Reshaping a nanobody against a PqqD family protein

The surface this nanobody covers has two parts: a set of beta strands with mixed polar and nonpolar side chains, and a neighbouring patch of helices where hydrophobic residues sit among glutamates. It belongs to a PqqD family protein from Alicyclobacillus fastidiosus.

Target sequence: MADQFKISPHLEVVEADDEWIVLNASNYTITKLNKSGGQILSLLKNPASLRGMVDHLRDQYANVDQHTESEISAFLQELLEIGLVEPVNS

Starting nanobody: QVQLVESGGGLVQAGGSLRLSCAASGRIFSNYLMGWFRQAPGKEREFVAAISWGDGSTYYADSVKGRFTISRDNAKNTVYLQMNSLKPEDTAVYYCAALREREIGGIYYFKPDYWGQGTQVTVSS

The predicted pose of the binder on its target:
Amino acid sequence: MADQFKISPHLEVVEADDEWIVLNASNYTITKLNKSGGQILSLLKNPASLRGMVDHLRDQYANVDQHTESEISAFLQELLEIGLVEPVNS
Amino acid sequence: QVQLVESGGGLVQAGGSLRLSCAASGRIFSNYLMGWFRQAPGKEREFVAAISWGDGSTYYADSVKGRFTISRDNAKNTVYLQMNSLKPEDTAVYYCAALREREIGGIYYFKPDYWGQGTQVTVSS
């Protein structure tokens, strides 16, 4: 598995009230993310490791226990499968 | 299972208006998005607007916000795109699409299942 990840290059993001709508121009998908999912995707505008993502979320939010490493890892795998995130080779 | 037929395209002057229709044959389930995409010559097909068949929520590309309005008529099995304040850069083939809801790990996303044949919109100066 790659050490770092980043958002795919062909995404357009439309924010609405408490959700993100992510348009992938490469496969014509439309993905709905809640606020937490959008925050995670936003971190990946620059390449980041799973551990780096976990550490960042724990530093920035008062109730960090809502985002365990395993939950973030599972979400990351889902984003990879949909095509919203790409691995970054070192 | 679903066929989509666009109509209403044509030639229009800049600043003008045009209304596209997309008639669906077959059942559109409440968890589908119905959407419009467009493709100008030499460019990639791009998203324009979508509407949830069930709850009527709408989504627009930034380039068309405030000018285009998507709507639906569930009884007529039809989706509309009202295009106002048209610009030459809106010139494209417009495609209707039905996007099926899919899920992975609690994330819901919509993937095109069916496409229409396209209708040409040409905006002259």

All structures and binding outcomes here come from computation, and none from experiment. Numbering runs sequentially along each chain, without an antibody scheme. Each mutant is made from and compared with the parent, the best design so far. Residues belong to the binder unless marked as the target's.

What does F110Y do in CDR3, the third complementarity-determining loop?

Prediction: Binding is improved, and the mutant becomes the parent. Both rings lie against target I30 and K32, and both residues form a backbone hydrogen bond with that isoleucine. The added hydroxyl makes no new contact that would explain the gain.

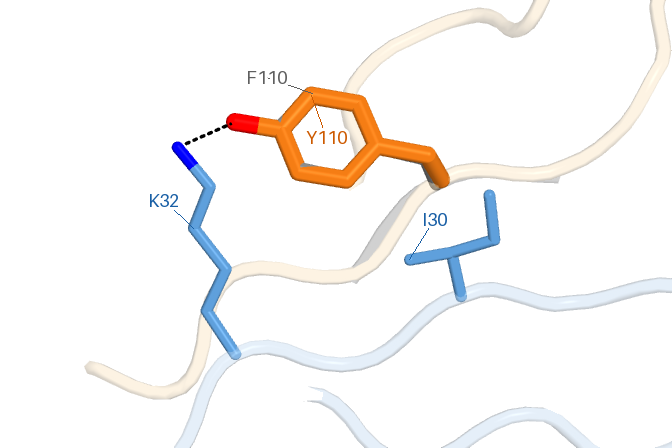
F110Y beside target I30 and K32, with the old side chain gray, the new one orange and target residues blue. The close-ups each come from a single predicted structure, whose polar contacts are dashed; the text follows the consensus of the predictions, so the two can differ.

How does G106Y, earlier in the same loop, fare?

Prediction: The effect is negative. Glycine has no steady contact, and tyrosine only grazes target E78, while I104 loses its packing against target I82. In this parent, the ring seems to disturb the loop without finding a place to settle.

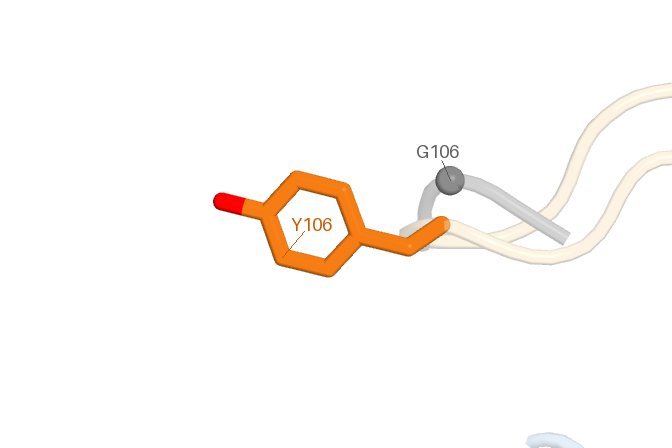
G106Y, with no target residue near enough to be drawn.

What follows from Y59E in CDR2?

Prediction: Binding is reduced. Glutamate still rests on target I21, but it loses the tyrosine's hydrogen bond to target K32 and brings a negative charge near target E19. Both the missing bond and the repulsion may contribute.

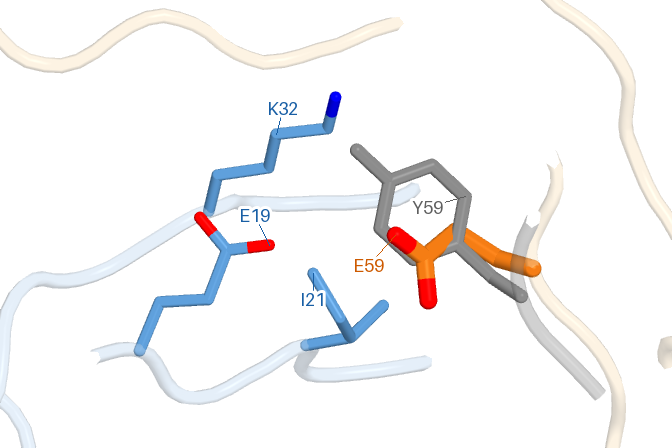
Y59E with target E19, I21 and K32.

What happens with K111L/P112M, near the end of CDR3?

Prediction: Binding is greatly reduced. In the parent, K111 lies against target T29 and P112 against target Y28. The mutant cannot be placed reliably on the target. Losing proline's rigidity might matter, but the two changes cannot be separated.

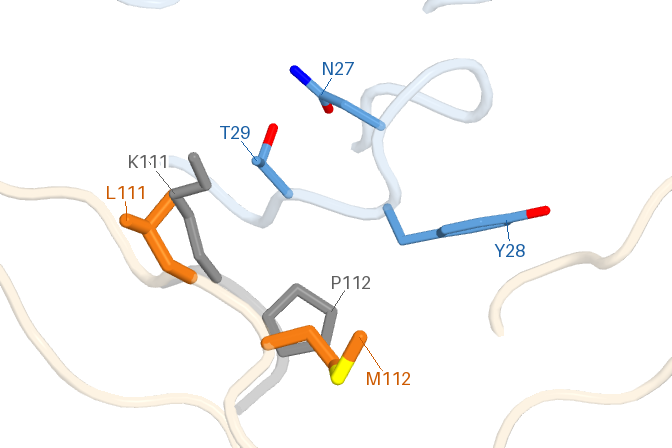
K111L/P112M laid onto the parent's pose, with target N27, Y28 and T29.

Does G105R/Y110K, adding two positive charges to CDR3, alter binding?

Prediction: The effect is strongly negative, and no dependable bound arrangement emerges. G105 had only brushed target E78, whereas Y110 covered target I30 and K32. Either crowding at the glycine or loss of the ring could be responsible.

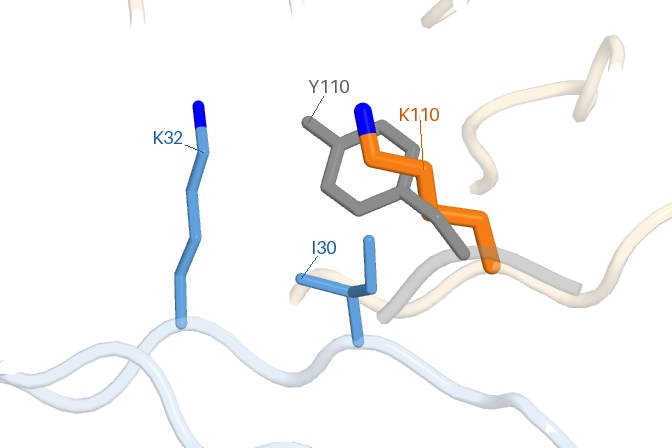
Y110K laid onto the parent's pose, with target I30 and K32.

What about L33I/Y110H, spanning CDR1 and CDR3?

Prediction: Binding is sharply reduced. Both original residues press on target I30, so moving leucine's branch point and substituting a smaller, more polar ring may disturb one shared patch. The mutant's placement is too uncertain to confirm this.

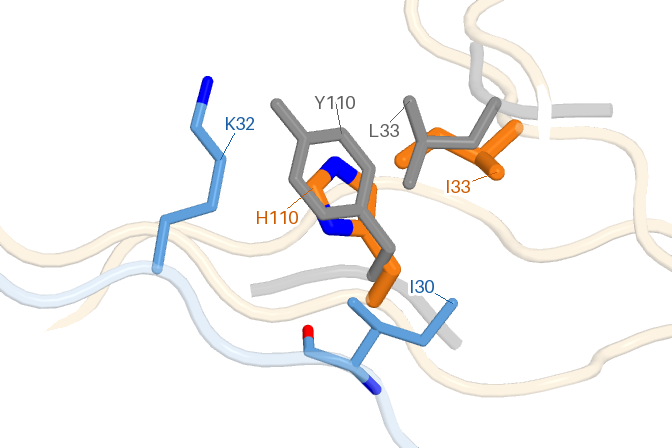
L33I/Y110H with target I30 and K32.

How does the design respond to Y59K/K111S, in CDR2 and CDR3?

Prediction: The effect on binding is negative. K59 keeps the contact with target I21 but lacks the hydrogen bond to target K32, and the short S111 scarcely reaches target T29. Y109 picks up that threonine, yet binder L33 and Y110 both lose their packing, so the disruption spreads beyond the changed positions.

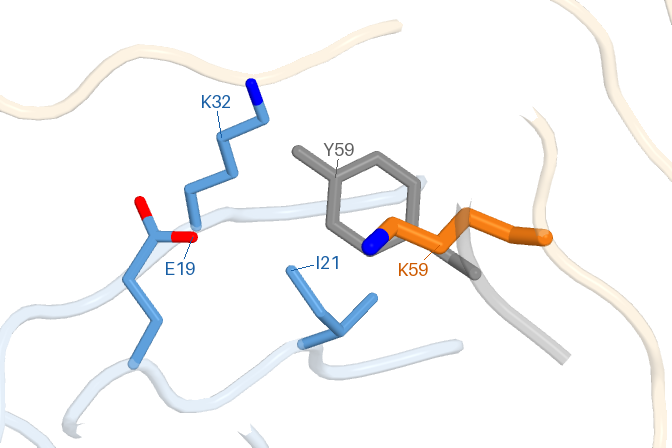
Y59K with target E19, I21 and K32.

What comes of Y109L in CDR3?

Prediction: Binding is reduced. Leucine keeps target I82 but trades target T31 for T29. Although R102 gains a salt bridge to target E81, I104 comes away from target E81 and I82, and I107 also leaves the latter. The new charge pair apparently cannot repay the lost packing.

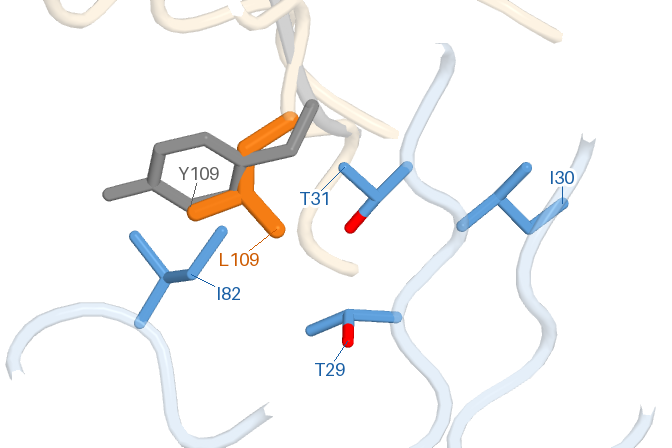
Y109L with target T29, I30, T31 and I82.

Where does L33P/Y59Q, in CDR1 and CDR2, lead?

Prediction: It has a large negative effect, leaving no trustworthy model of the complex. The changes remove a leucine that touches target I30 and a tyrosine that engages target I21 and K32. Proline may also strain the backbone, though neither change is tested alone.

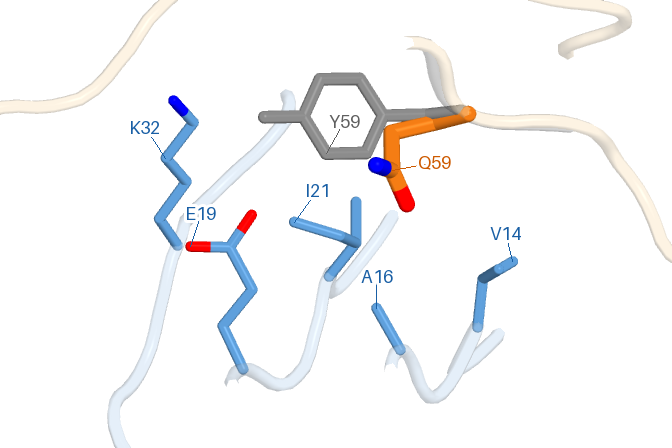
Y59Q laid onto the parent's pose, with target V14, A16, E19, I21 and K32.

What does G105V do in CDR3?

Prediction: Binding is greatly reduced, and the nanobody's position becomes uncertain. Glycine makes only a glancing contact with target E78, so lost packing is an unlikely cause. The loop may instead be unable to accommodate a branched, nonpolar side chain here.

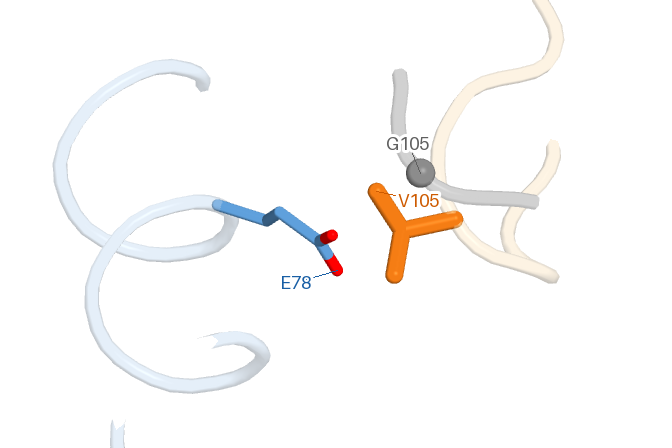
G105V laid onto the parent's pose, with target E78.

How does I107G, two residues along, turn out?

Prediction: The effect is positive, and this change is carried forward. Isoleucine had packed against target F75, E78 and I82, while glycine merely skims target K32 and L33. However, the G105 backbone now hydrogen-bonds to target E78, and the G106 backbone pairs with that of target N34. I104 loses target E81 and I82, and Y109 shifts from target T31 to T29. Removing the side chain probably lets the loop settle where backbone bonds outweigh the lost packing.

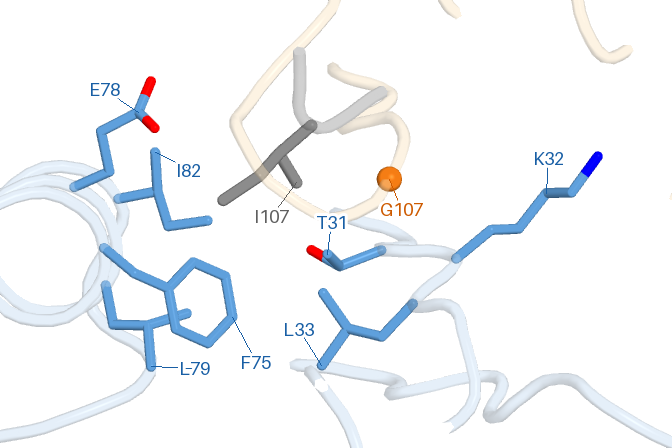
I107G with target T31, K32, L33, F75, E78, L79 and I82.

What is the result of Y110E/P112Y in CDR3?

Prediction: Binding is severely reduced, with no convincing fit to the target. An acid replaces the ring over target I30 and K32, and a bulky tyrosine replaces the proline against target Y28 and T29. Either could upset this stretch of the interface.

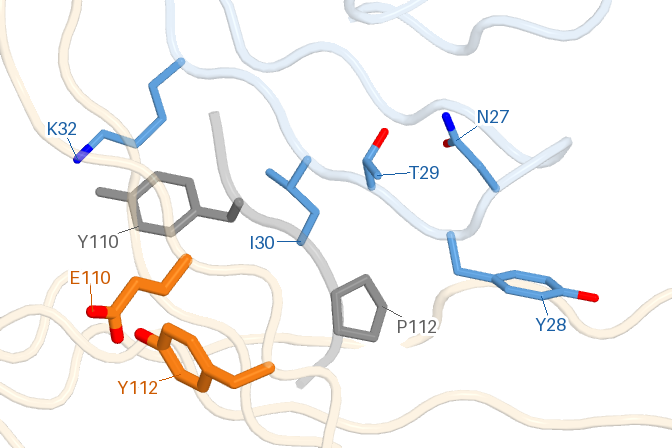
Y110E/P112Y laid onto the parent's pose, with target N27, Y28, T29, I30 and K32.

And Y110L on its own?

Prediction: The effect is strongly negative. Leucine keeps the backbone bond and packing with target I30 but no longer covers target K32. Binder L33 also loses target I30, and Y59 loses both its contacts. The broad ring therefore seems to support neighbouring contacts in a way that hydrophobicity alone does not.

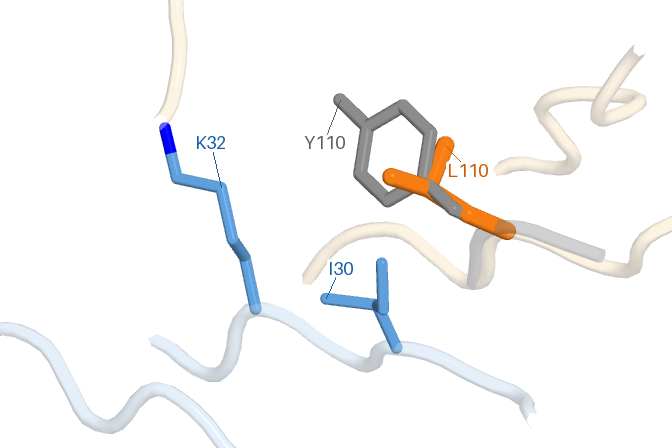
Y110L with target I30 and K32.

What happens when G105S/G106Y replaces two CDR3 glycines?

Prediction: Binding is improved, making this the new parent. Both backbone bonds survive. S105 adds a hydrogen bond to target E78 and touches target F75, while Y106 nestles among target N34, S36, G37, I40 and F75. G106Y alone reduced predicted binding earlier, which suggests that the ring needs the loop arrangement allowed by G107, help from S105, or both.

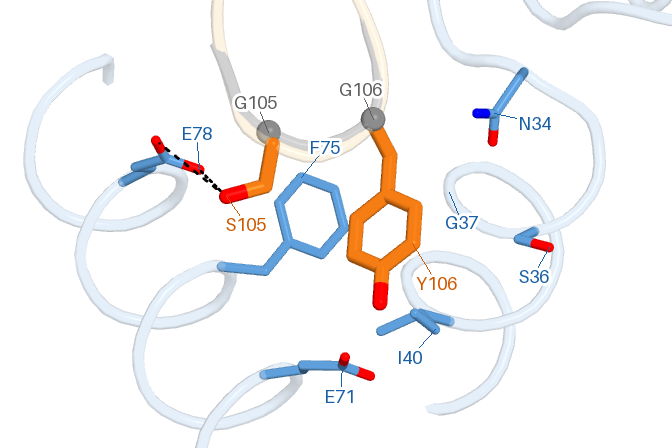
G105S/G106Y with target N34, S36, G37, I40, E71, F75 and E78.

How does Y106G/Y110F, restoring two starting residues, compare?

Prediction: Binding is reduced. G106 retains the backbone bond to target N34 but gives up all the ring's packing, and I104 loses target E78. F110 keeps the tyrosine's contacts. The vacated helical patch is a plausible cause, although the first mutant suggests that Y110F also has a cost.

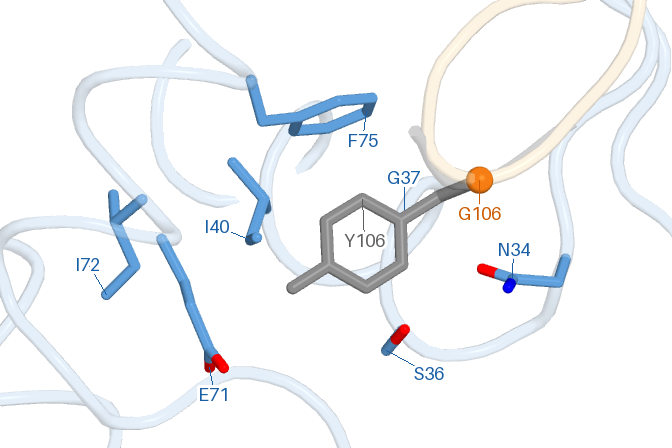
Y106G with target N34, S36, G37, I40, E71, I72 and F75.

What does Y108D/Y109L do to this stretch of CDR3?

Prediction: A large negative effect follows, and the complex cannot be modelled with confidence. In the parent, Y108 pairs its backbone with that of target K32, and Y109 rests on target T29 and I82. Y109L was already unfavorable alone, and aspartate, a poor strand former, may weaken the pairing.

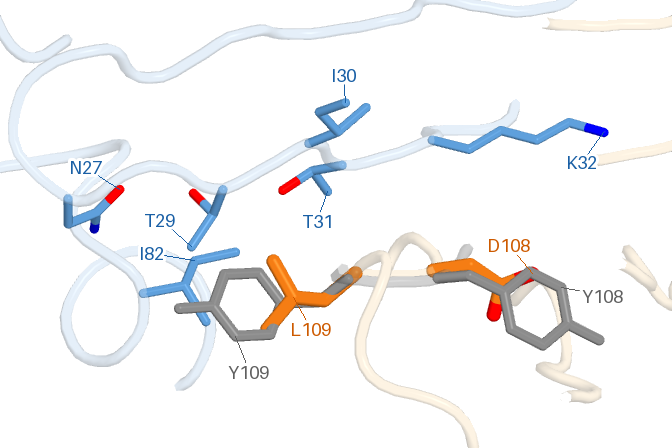
Y108D/Y109L with target N27, T29, I30, T31, K32 and I82.

How does I104T/Y110R, also in CDR3, fare?

Prediction: Binding is much reduced. T104 exchanges isoleucine's packing on target E78 for faint contacts. R110 holds the backbone bond to target I30 but loses the ring's packing. The parent's salt bridge from R102 to target E81 also disappears, and Y109 moves from target T29 to T31. Backbone pairing alone appears insufficient.

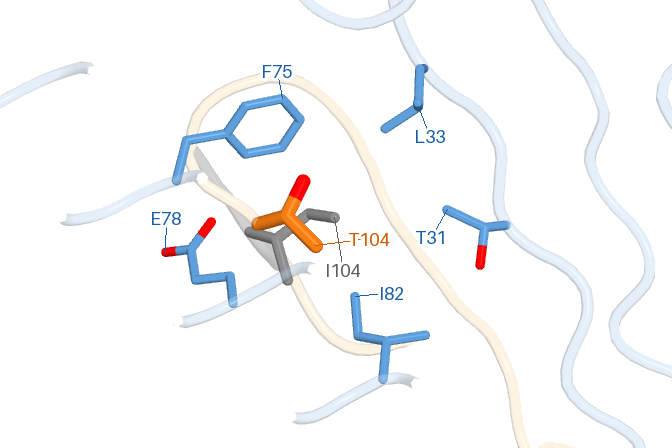
I104T with target T31, L33, F75, E78 and I82.

What follows from Y59W/L99H, in CDR2 and CDR3?

Prediction: Binding is essentially unchanged, and the parent stays. W59 still lies against target I21 and K32 but lacks tyrosine's hydrogen bond. H99 keeps leucine's contact with target I30 and adds a hydrogen bond to the backbone of target Y28. D62 is no longer near the like-charged target E12, while K111 loses target T29. Gains and losses may cancel.

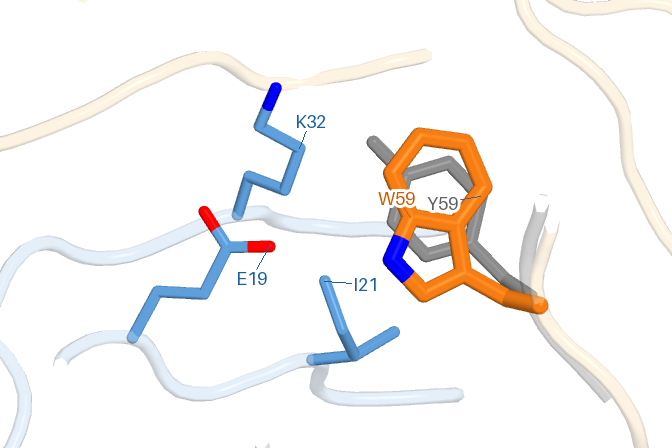
Y59W with target E19, I21 and K32.

The best design carries G105S/G106Y/I107G/F110Y, and its predicted binding is greatly improved over the start, with a confidently modelled interface.

Final nanobody: QVQLVESGGGLVQAGGSLRLSCAASGRIFSNYLMGWFRQAPGKEREFVAAISWGDGSTYYADSVKGRFTISRDNAKNTVYLQMNSLKPEDTAVYYCAALREREISYGYYYKPDYWGQGTQVTVSS

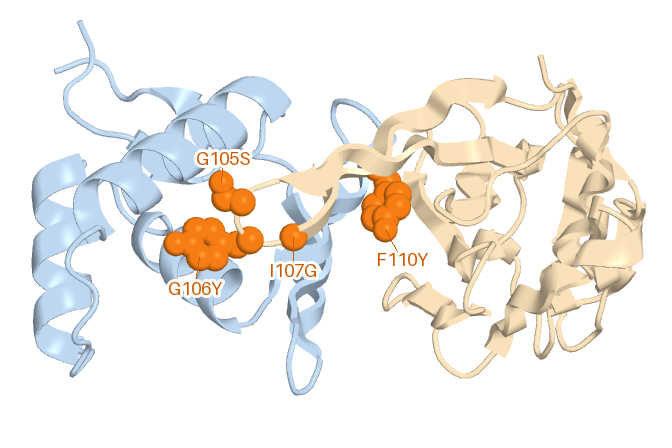
The final complex, with the target pale blue, the binder pale orange and side chains that differ from the start as orange spheres.

For this target, the predictions favor a CDR3 whose backbone pairs with target I30, K32 and N34 through positions 110, 108 and 106. Along the strands, they favor a six-membered aromatic ring at 110, preferably tyrosine, with tyrosine at 109 and an aromatic residue at 59. Binder L33, F47 and L99 surround target I30, while F37, R45, P112 and W115 enclose target Y28, although none of these is tested singly.

Toward the helices, the favored combination is a small hydrogen-bonding serine at 105, tyrosine at 106 and glycine at 107, with R102 reaching target E81. The predictions argue against an acid at 59, valine at 105, leucine at 109 or 110, and replacing K111 and P112 together. They support a ring at 106 only when its neighbours are changed as well.